# Substitutions in a minibinder against a bacterial transcriptional regulator

The target was a helix-turn-helix transcriptional regulator from Pseudomonadota.

Target sequence: MNTIQTFKTPSGDEMVVLPRADYDRLVAAAEDAIDAATAKKIMARISSGEEEVFPLEVVKRLAEEAESPIKIFREYRSLSQADLASKIGASTIYISQIETGRRTGSAKVLRKIANALNIDLDDLVSSAV

Starting binder: MEINIDEEELKKLENLKKRRFLRYIFRLILIYPVDKDPELKEFLKEMLEKIKEMAKDENEEIREQAKIAIRLIERLFKNQ

The predicted pose of the binder on its target:
């Protein structure tokens, strides 16, 4: 390591001058550390069972935002609308109306649906609108 | 049965959806062998533009998570 040049501003802040290549290398190293820490946290949550990993087919449907997340996850769990309705004590028509956007599910109903589908409520949050 | 949601609540909902989307992307990248899955690779290419826009989001958490996702995806594409 070469000696690093420094100077002070009139306000007393100490500034550092370094070659652009050294700056870029330090930034890249910091980014690598952040990325590794993020990956480690996510993998730990998956390993502990705190997060479910959905296959590409499900993620693609969710990303398209053309269908209700409730329908996507219901079908992923191999449940009919009638099956889901029965699990939460509602009519099949009520589930159909929520999935098509003709009826808005309350937080209480969405929680029942999330429990019945064994998914996090956060996965259904867009169905509230 | 329409619910009136003020602008602040809509923004919170949109931020939750963005965080959720990025979480799904991270799981795909970390769990599946992208180099051996052409369909996943193509999907990530399609999503990269959306994620790049999220790296400009006003929400700091979304910006920083999007930047991480971009770096991970681009590393995968460099190793082709």

All structures and binding effects here were computed, not measured, and may be mistaken.

## Candidate 1

The starting binder, the first template, received glutamate in place of Ile3, a first-helix residue without steady target contact. It was predicted to bind about as tightly as before. Glutamate made no steady contact either, which probably explained the tolerance, and was not kept.

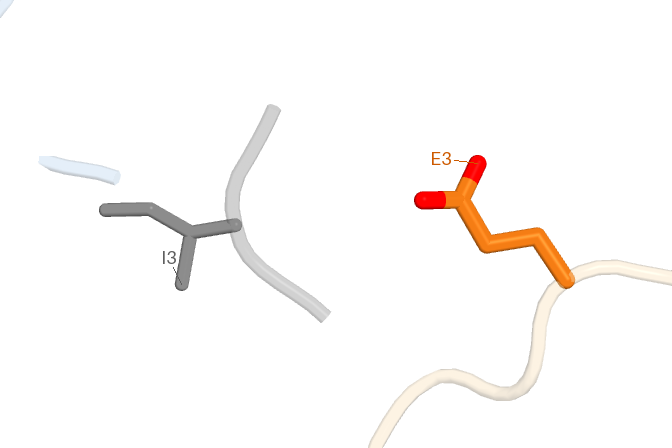
Glutamate in place of Ile3, old binder overlaid on the new pose, with the old side chain gray, the new orange, and no target residue (blue in close-ups) near enough to draw. Each close-up shows one of several predicted models, with close polar atoms joined by dashes; only those that persist from model to model count as bonds in the text.

## Candidate 2

Tyrosine in place of Leu28 came with glutamine in place of Lys50. Leu28, in the first helix, had rested on target Leu56 and Val59; Lys50, in the second, had grazed target Ala63 and Glu65.

Predicted affinity was far lower, and both were dropped. Tyrosine lay against target Pro55 and Leu56, hydrogen-bonding to the latter's backbone, but left Val59, while binder Tyr32 lost Pro55. Gln50 made no steady contact. The ring may have fitted poorly, though neither substitution was tested alone.

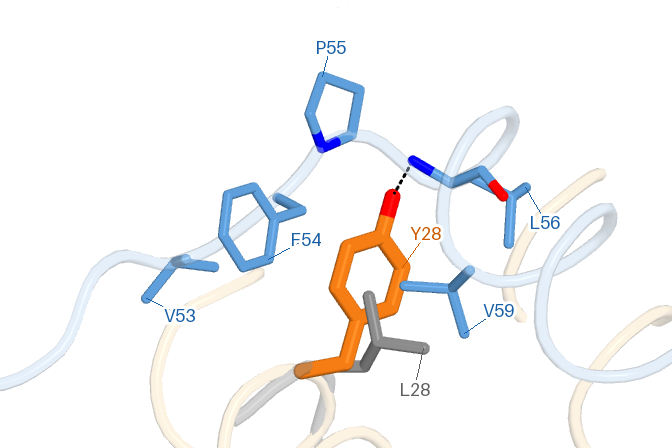
Tyrosine in place of Leu28, beside target Pro55, Leu56 and Val59.

## Candidate 3

This candidate carried glutamine in place of Leu28 and tryptophan in place of Ile31. The leucine had touched target Leu56 and Val59, the isoleucine target Met43, Ile46 and Val53.

The pair was expected to strengthen binding, and the candidate became the template. Gln28 kept target Val59 and hydrogen-bonded to the backbone of Phe54, although binder Tyr32 lost target Pro55. Trp31 met the same residues as isoleucine, perhaps covering that hydrophobic patch more fully.

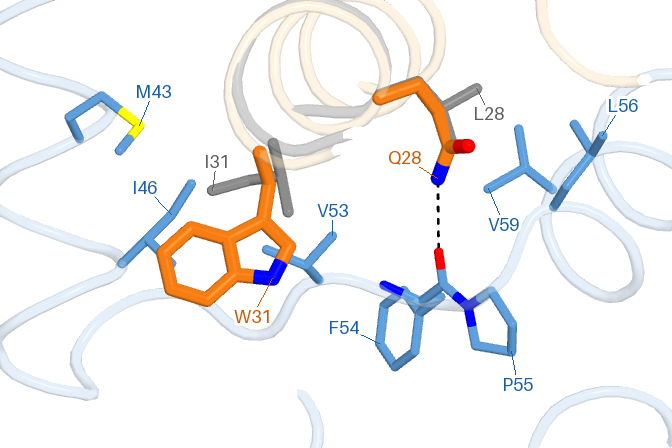
Glutamine in place of Leu28 and tryptophan in place of Ile31, with target Met43, Ile46, Val53, Phe54 and Val59.

## Candidate 4

The first helix received glutamine in place of Leu16 and tryptophan in place of Phe26, which had contacted target Val125 and Ile42, respectively.

The variant showed poorer predicted binding and was set aside. Both contacts survived, and Trp26 also reached target Thr38, but binder Ile68 lost target Thr38 and Asp35. Either crowding by tryptophan or a polar amide against valine could have been responsible.

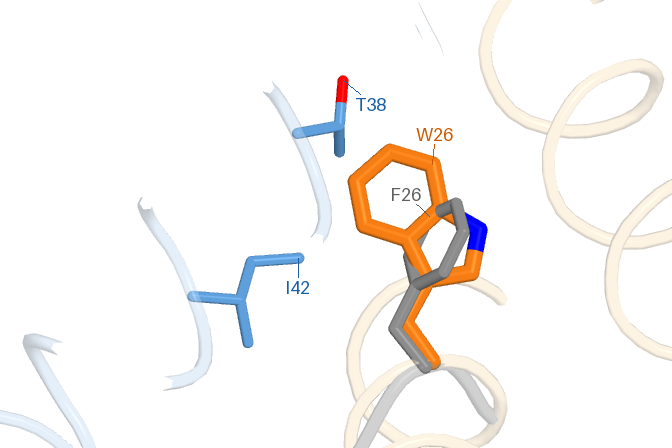
Tryptophan in place of Phe26, near target Thr38 and Ile42.

## Candidate 5

The second helix took glutamate in place of Phe43, whose ring had spanned target Leu56, Val59, Lys60 and Ala63.

In this binder, the substitution greatly impaired modelled binding and was rejected. Glutamate retained only target Leu56 and formed no salt bridge with Lys60. Trading a broad nonpolar ring for a charge that is costly to bury probably explained the loss.

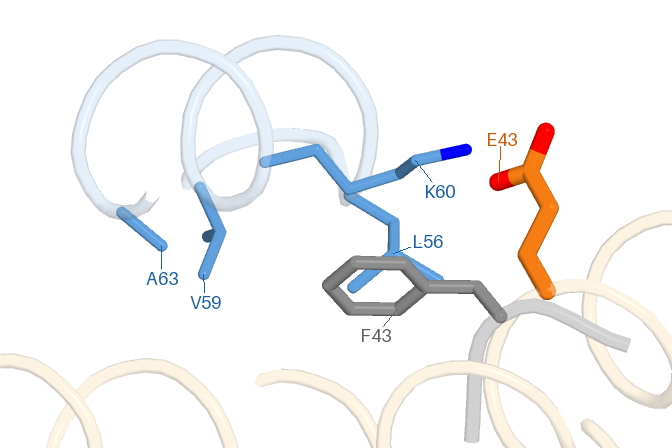
Glutamate in place of Phe43, with target Leu56, Val59, Lys60 and Ala63.

## Candidate 6

Leucine in place of Glu39 accompanied tyrosine in place of Arg71. Glu39, in the second helix, had touched target Leu56 and paired with Lys60, near the like-charged Glu57. Arg71, in the third, had formed salt bridges with target Glu31 and Asp35.

Computed affinity weakened sharply, so the template stood. Leu39 only brushed target Leu56, and Tyr71 rested on Asp35 and Ala36. Binder Leu30 and Trp31 also lost hydrophobic contacts. Removing salt bridges at both sites was a plausible cause.

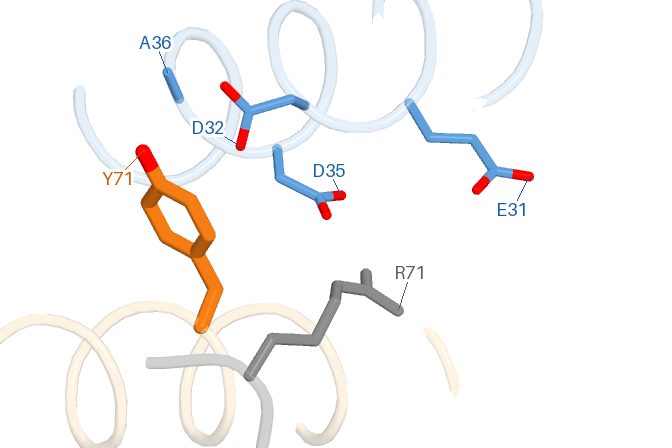
Tyrosine in place of Arg71, near target Glu31, Asp32, Asp35 and Ala36.

## Candidate 7

Leucine in place of Gln28 was paired with phenylalanine in place of Tyr32. Gln28 had engaged target Val59 and the Phe54 backbone; Tyr32, in a loop, had touched target Val53.

The candidate was predicted to bind much like the template and was not adopted. Leu28 exchanged the hydrogen bond for contact with target Leu56, and Phe32 kept Val53. Apparently neither the glutamine amide nor the tyrosine hydroxyl was essential.

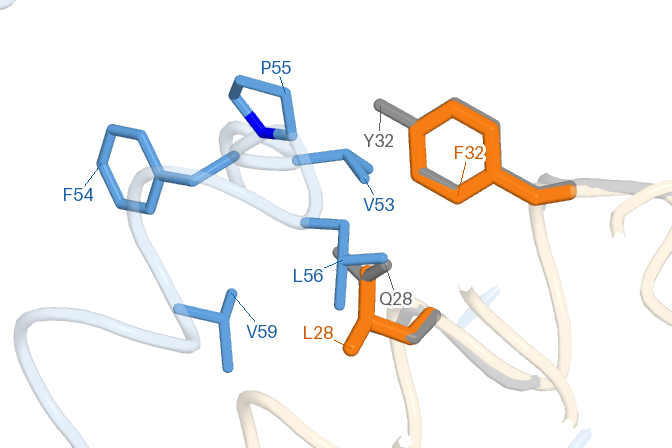
Leucine in place of Gln28 and phenylalanine in place of Tyr32, with target Val53, Phe54, Leu56 and Val59.

## Candidate 8

Here the substitutions were aspartate in place of Gln28 and lysine in place of Glu39. The glutamine had met target Phe54 and Val59, the glutamate target Leu56 and Lys60.

Modelled affinity was much lower, and neither was retained. Asp28 kept target Val59 but lost the backbone hydrogen bond; Lys39 had no steady partner. An acid against a hydrophobic surface, repulsion from target Lys60, or both may have hurt.

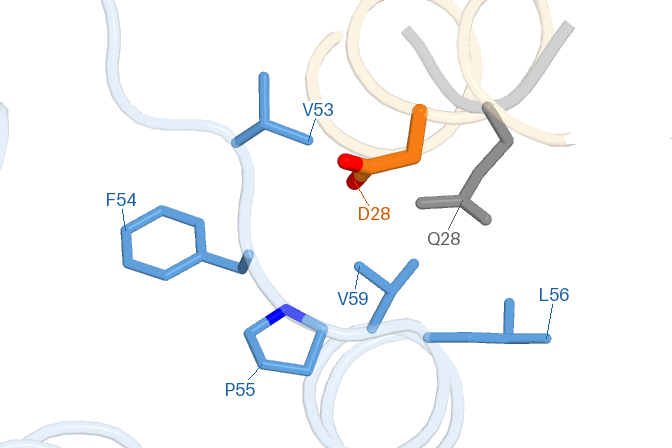
Aspartate in place of Gln28, near target Phe54, Leu56 and Val59.

## Candidate 9

Isoleucine in place of Trp31 restored the starting residue where tryptophan had covered target Met43, Ile46 and Val53.

The reversion was expected to weaken binding, so tryptophan stayed. Isoleucine reached the same partners, suggesting that the amount of surface buried mattered. This isolated comparison supported a role for Trp31 in candidate 3's gain.

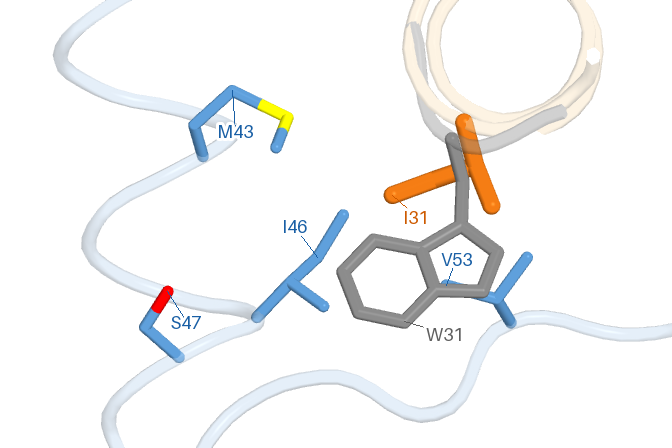
Isoleucine in place of Trp31, with target Met43, Ile46, Ser47 and Val53.

## Candidate 10

Asparagine in place of Glu39 came with methionine in place of Leu72. Glu39 had contacted target Leu56 and Lys60; Leu72, in the third helix, had skimmed target Asp35.

The variant showed essentially unchanged predicted binding and was not kept. Asn39 only grazed target Leu56, while Met72 settled against Asp35 and Ala39. The salt bridge to target Lys60 therefore seemed dispensable, unless methionine compensated for it.

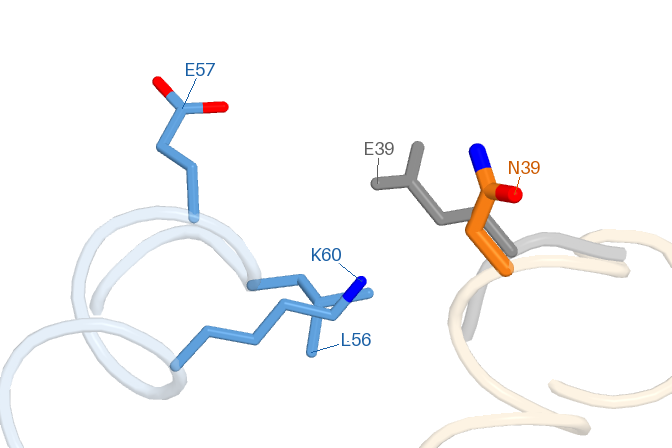
Asparagine in place of Glu39, near target Leu56, Glu57 and Lys60.

## Candidate 11

The first helix took tyrosine in place of Arg27, which had touched target Val53, formed a salt bridge with Glu51 and hydrogen-bonded to the Glu52 backbone.

The substitution had little effect on computed binding, and arginine remained. Tyrosine hydrogen-bonded to target Glu51, kept Val53 and added Ile42 and Ile46. Extra hydrophobic contact may have offset the lost charge pairing.

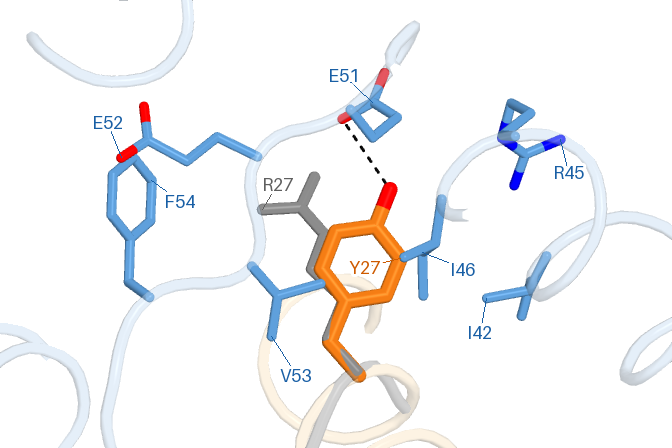
Tyrosine in place of Arg27, with target Ile42, Ile46, Glu51, Glu52 and Val53.

## Candidate 12

The second helix received isoleucine in place of Leu40 and methionine in place of Lys50. Leu40 had leaned on target Leu56, and Lys50 had lightly touched target Ala63 and Glu65.

Predicted affinity weakened, and both were discarded. Ile40 kept target Leu56, Met50 had no steady contact, and binder Phe43 lost target Ala63. Isoleucine's branching near the backbone might have disturbed the helix, but the contacts did not establish a cause.

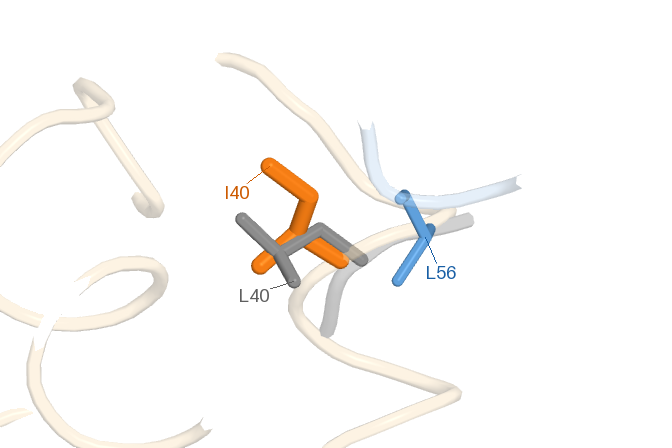
Isoleucine in place of Leu40, beside target Leu56.

## Candidate 13

Glutamine in place of Glu9 accompanied phenylalanine in place of Gln65. Glu9, in the first helix, had no steady partner; Gln65, in the third, had brushed target Thr38.

The candidate was modelled to bind about as tightly as the template, which stayed. Neither new residue made steady contact, so both positions seemed peripheral.

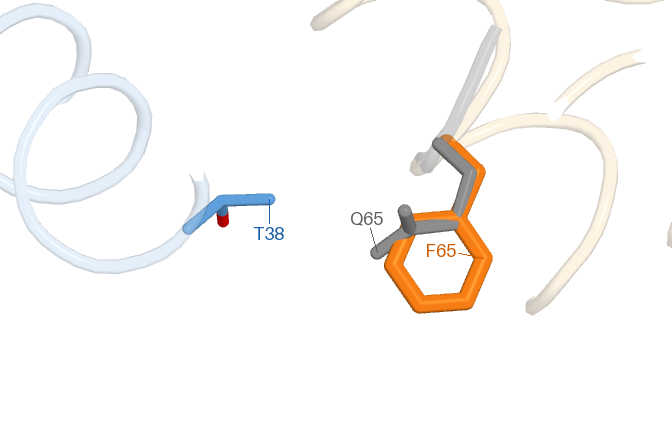
Phenylalanine in place of Gln65, near target Thr38.

## Candidate 14

The third helix took lysine in place of Arg71 and glutamate in place of Leu72. Arginine had paired with target Glu31 and Asp35, and leucine had grazed Asp35.

Predicted affinity was far lower, and the pair was dropped. Lys71 paired with target Asp32 and Asp35, while Glu72 made no steady contact. Binder Arg75 lost target Asp32, and binder Ile68 lost target Ile34 and Thr38. Glutamate was plausibly repelled by this acidic surface, though lysine's shifted pairing may have contributed.

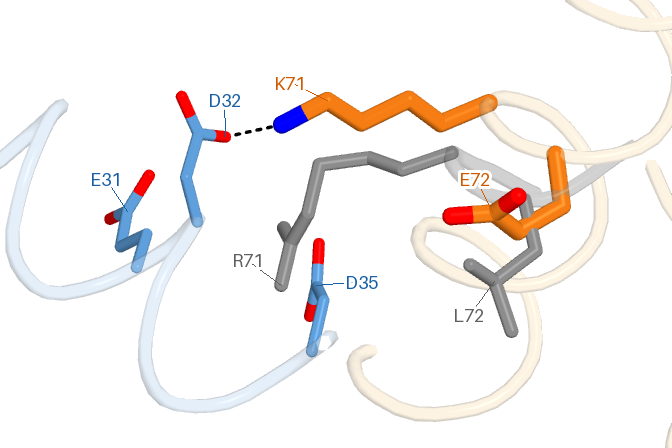
Lysine in place of Arg71 and glutamate in place of Leu72, with target Glu31, Asp32 and Asp35.

## Candidate 15

This candidate had leucine in place of Phe21, a first-helix residue resting on target Ala63.

Binding was expected to stay about the same, and phenylalanine remained. Leucine preserved the contact, suggesting that this small nonpolar spot did not need a ring.

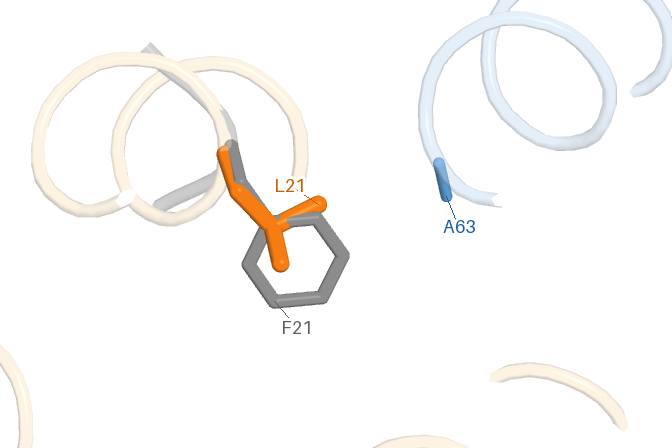
Leucine in place of Phe21, beside target Ala63.

## Candidate 16

Tyrosine in place of Leu30 came with tryptophan in place of Glu39. Leu30, in the first helix, had nestled against target Ala39, Ile42 and Met43; Glu39 had met target Leu56 and Lys60.

The variant showed much poorer predicted binding and was rejected. It could not be placed reliably on the target, so its contacts were unknown. Excess bulk at either site was one possible explanation.

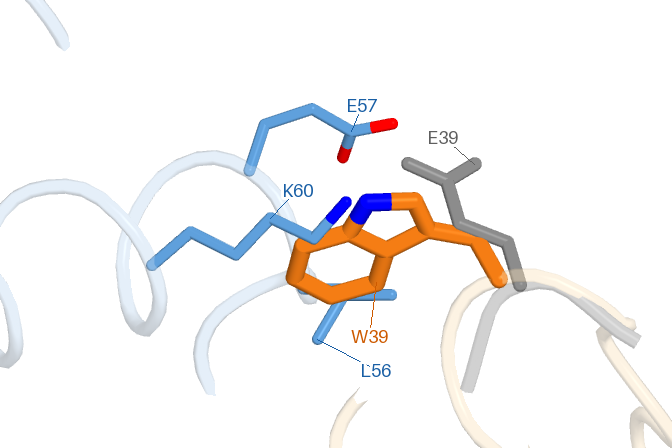
Tryptophan in place of Glu39, overlaid on the earlier design's pose near target Leu56, Glu57 and Lys60.

## Candidate 17

The first helix received glutamine in place of Arg20, which had lain against target Asp123 and hydrogen-bonded to its backbone.

The substitution improved predicted binding, and this candidate became the template. Gln20 hydrogen-bonded to target Asp123 and touched Asp122, while binder Arg23 gained a salt bridge with target Glu51. Arg20 had formed no salt bridge despite its acidic neighbours, so a shorter, neutral side chain may have fitted better.

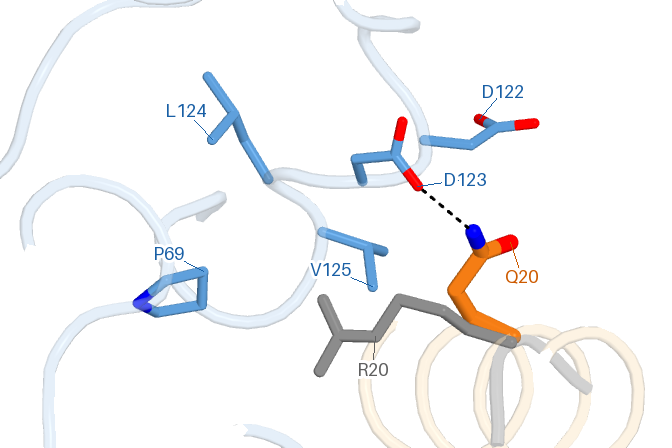
Glutamine in place of Arg20, with target Asp122, Asp123, Leu124 and Val125.

## Candidate 18

Near the binder's amino terminus stood tyrosine in place of Glu2, which had no steady target contact.

Computed affinity stayed roughly as it was, and glutamate was retained. Tyrosine also found no steady partner, presumably being too far away.

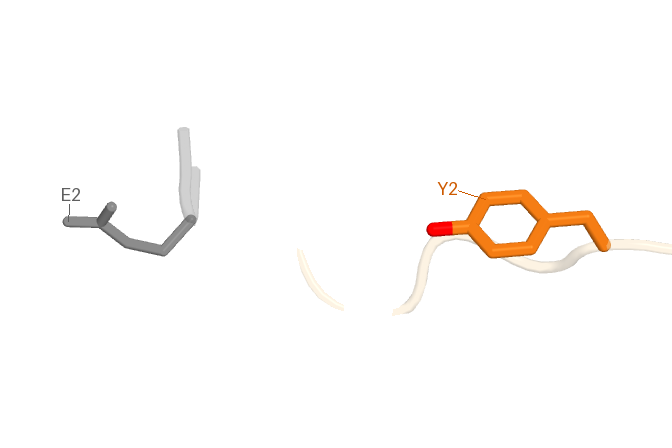
Tyrosine in place of Glu2, old binder overlaid on the new pose, with no target residue near enough to draw.

## The resulting design

Candidate 17 was the best overall, with a confidently modelled interface and better predicted binding than the start. It carried glutamine in place of Arg20, glutamine in place of Leu28 and tryptophan in place of Ile31.

Final binder: MEINIDEEELKKLENLKKRQFLRYIFRQILWYPVDKDPELKEFLKEMLEKIKEMAKDENEEIREQAKIAIRLIERLFKNQ

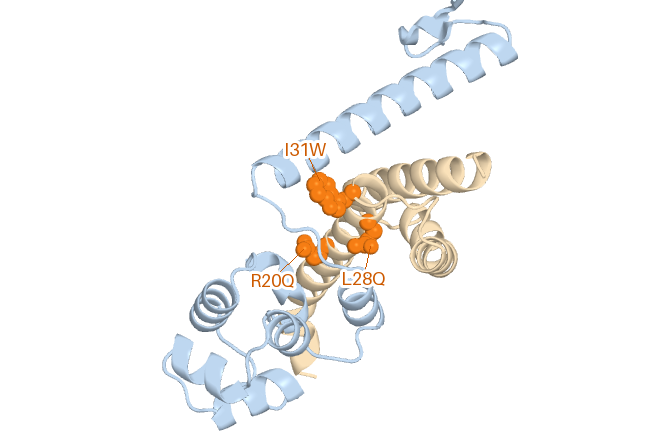
The final complex, target pale blue and binder pale orange, with side chains that differ from the start as orange spheres.

## What the target wants from a binder

The predictions favored broad nonpolar side chains at two binder positions: Trp31 over target Met43, Ile46 and Val53, and Phe43 over target Leu56, Val59 and Ala63. Binder Tyr24, never varied, lay on target Phe54, Val59 and Leu62, with Phe26, Leu30 and Leu40 extending the hydrophobic face.

Binder position 20 favored glutamine over arginine beside target Asp122 and Asp123. Binder Arg71 and the unvaried Arg75 complemented target Glu31, Asp32 and Asp35. Position 27 accepted arginine or tyrosine, 21 phenylalanine or leucine, and, in paired substitutions, 28 accepted glutamine or leucine and 39 glutamate or asparagine.

The predictions argued directly against glutamate at binder position 43 and shrinking Trp31 to isoleucine. Less certainly, because these substitutions came in pairs, they discouraged replacing Arg71, acids at 28 or 72, lysine at 39, and bulkier rings at 26, 28, 30 or 39.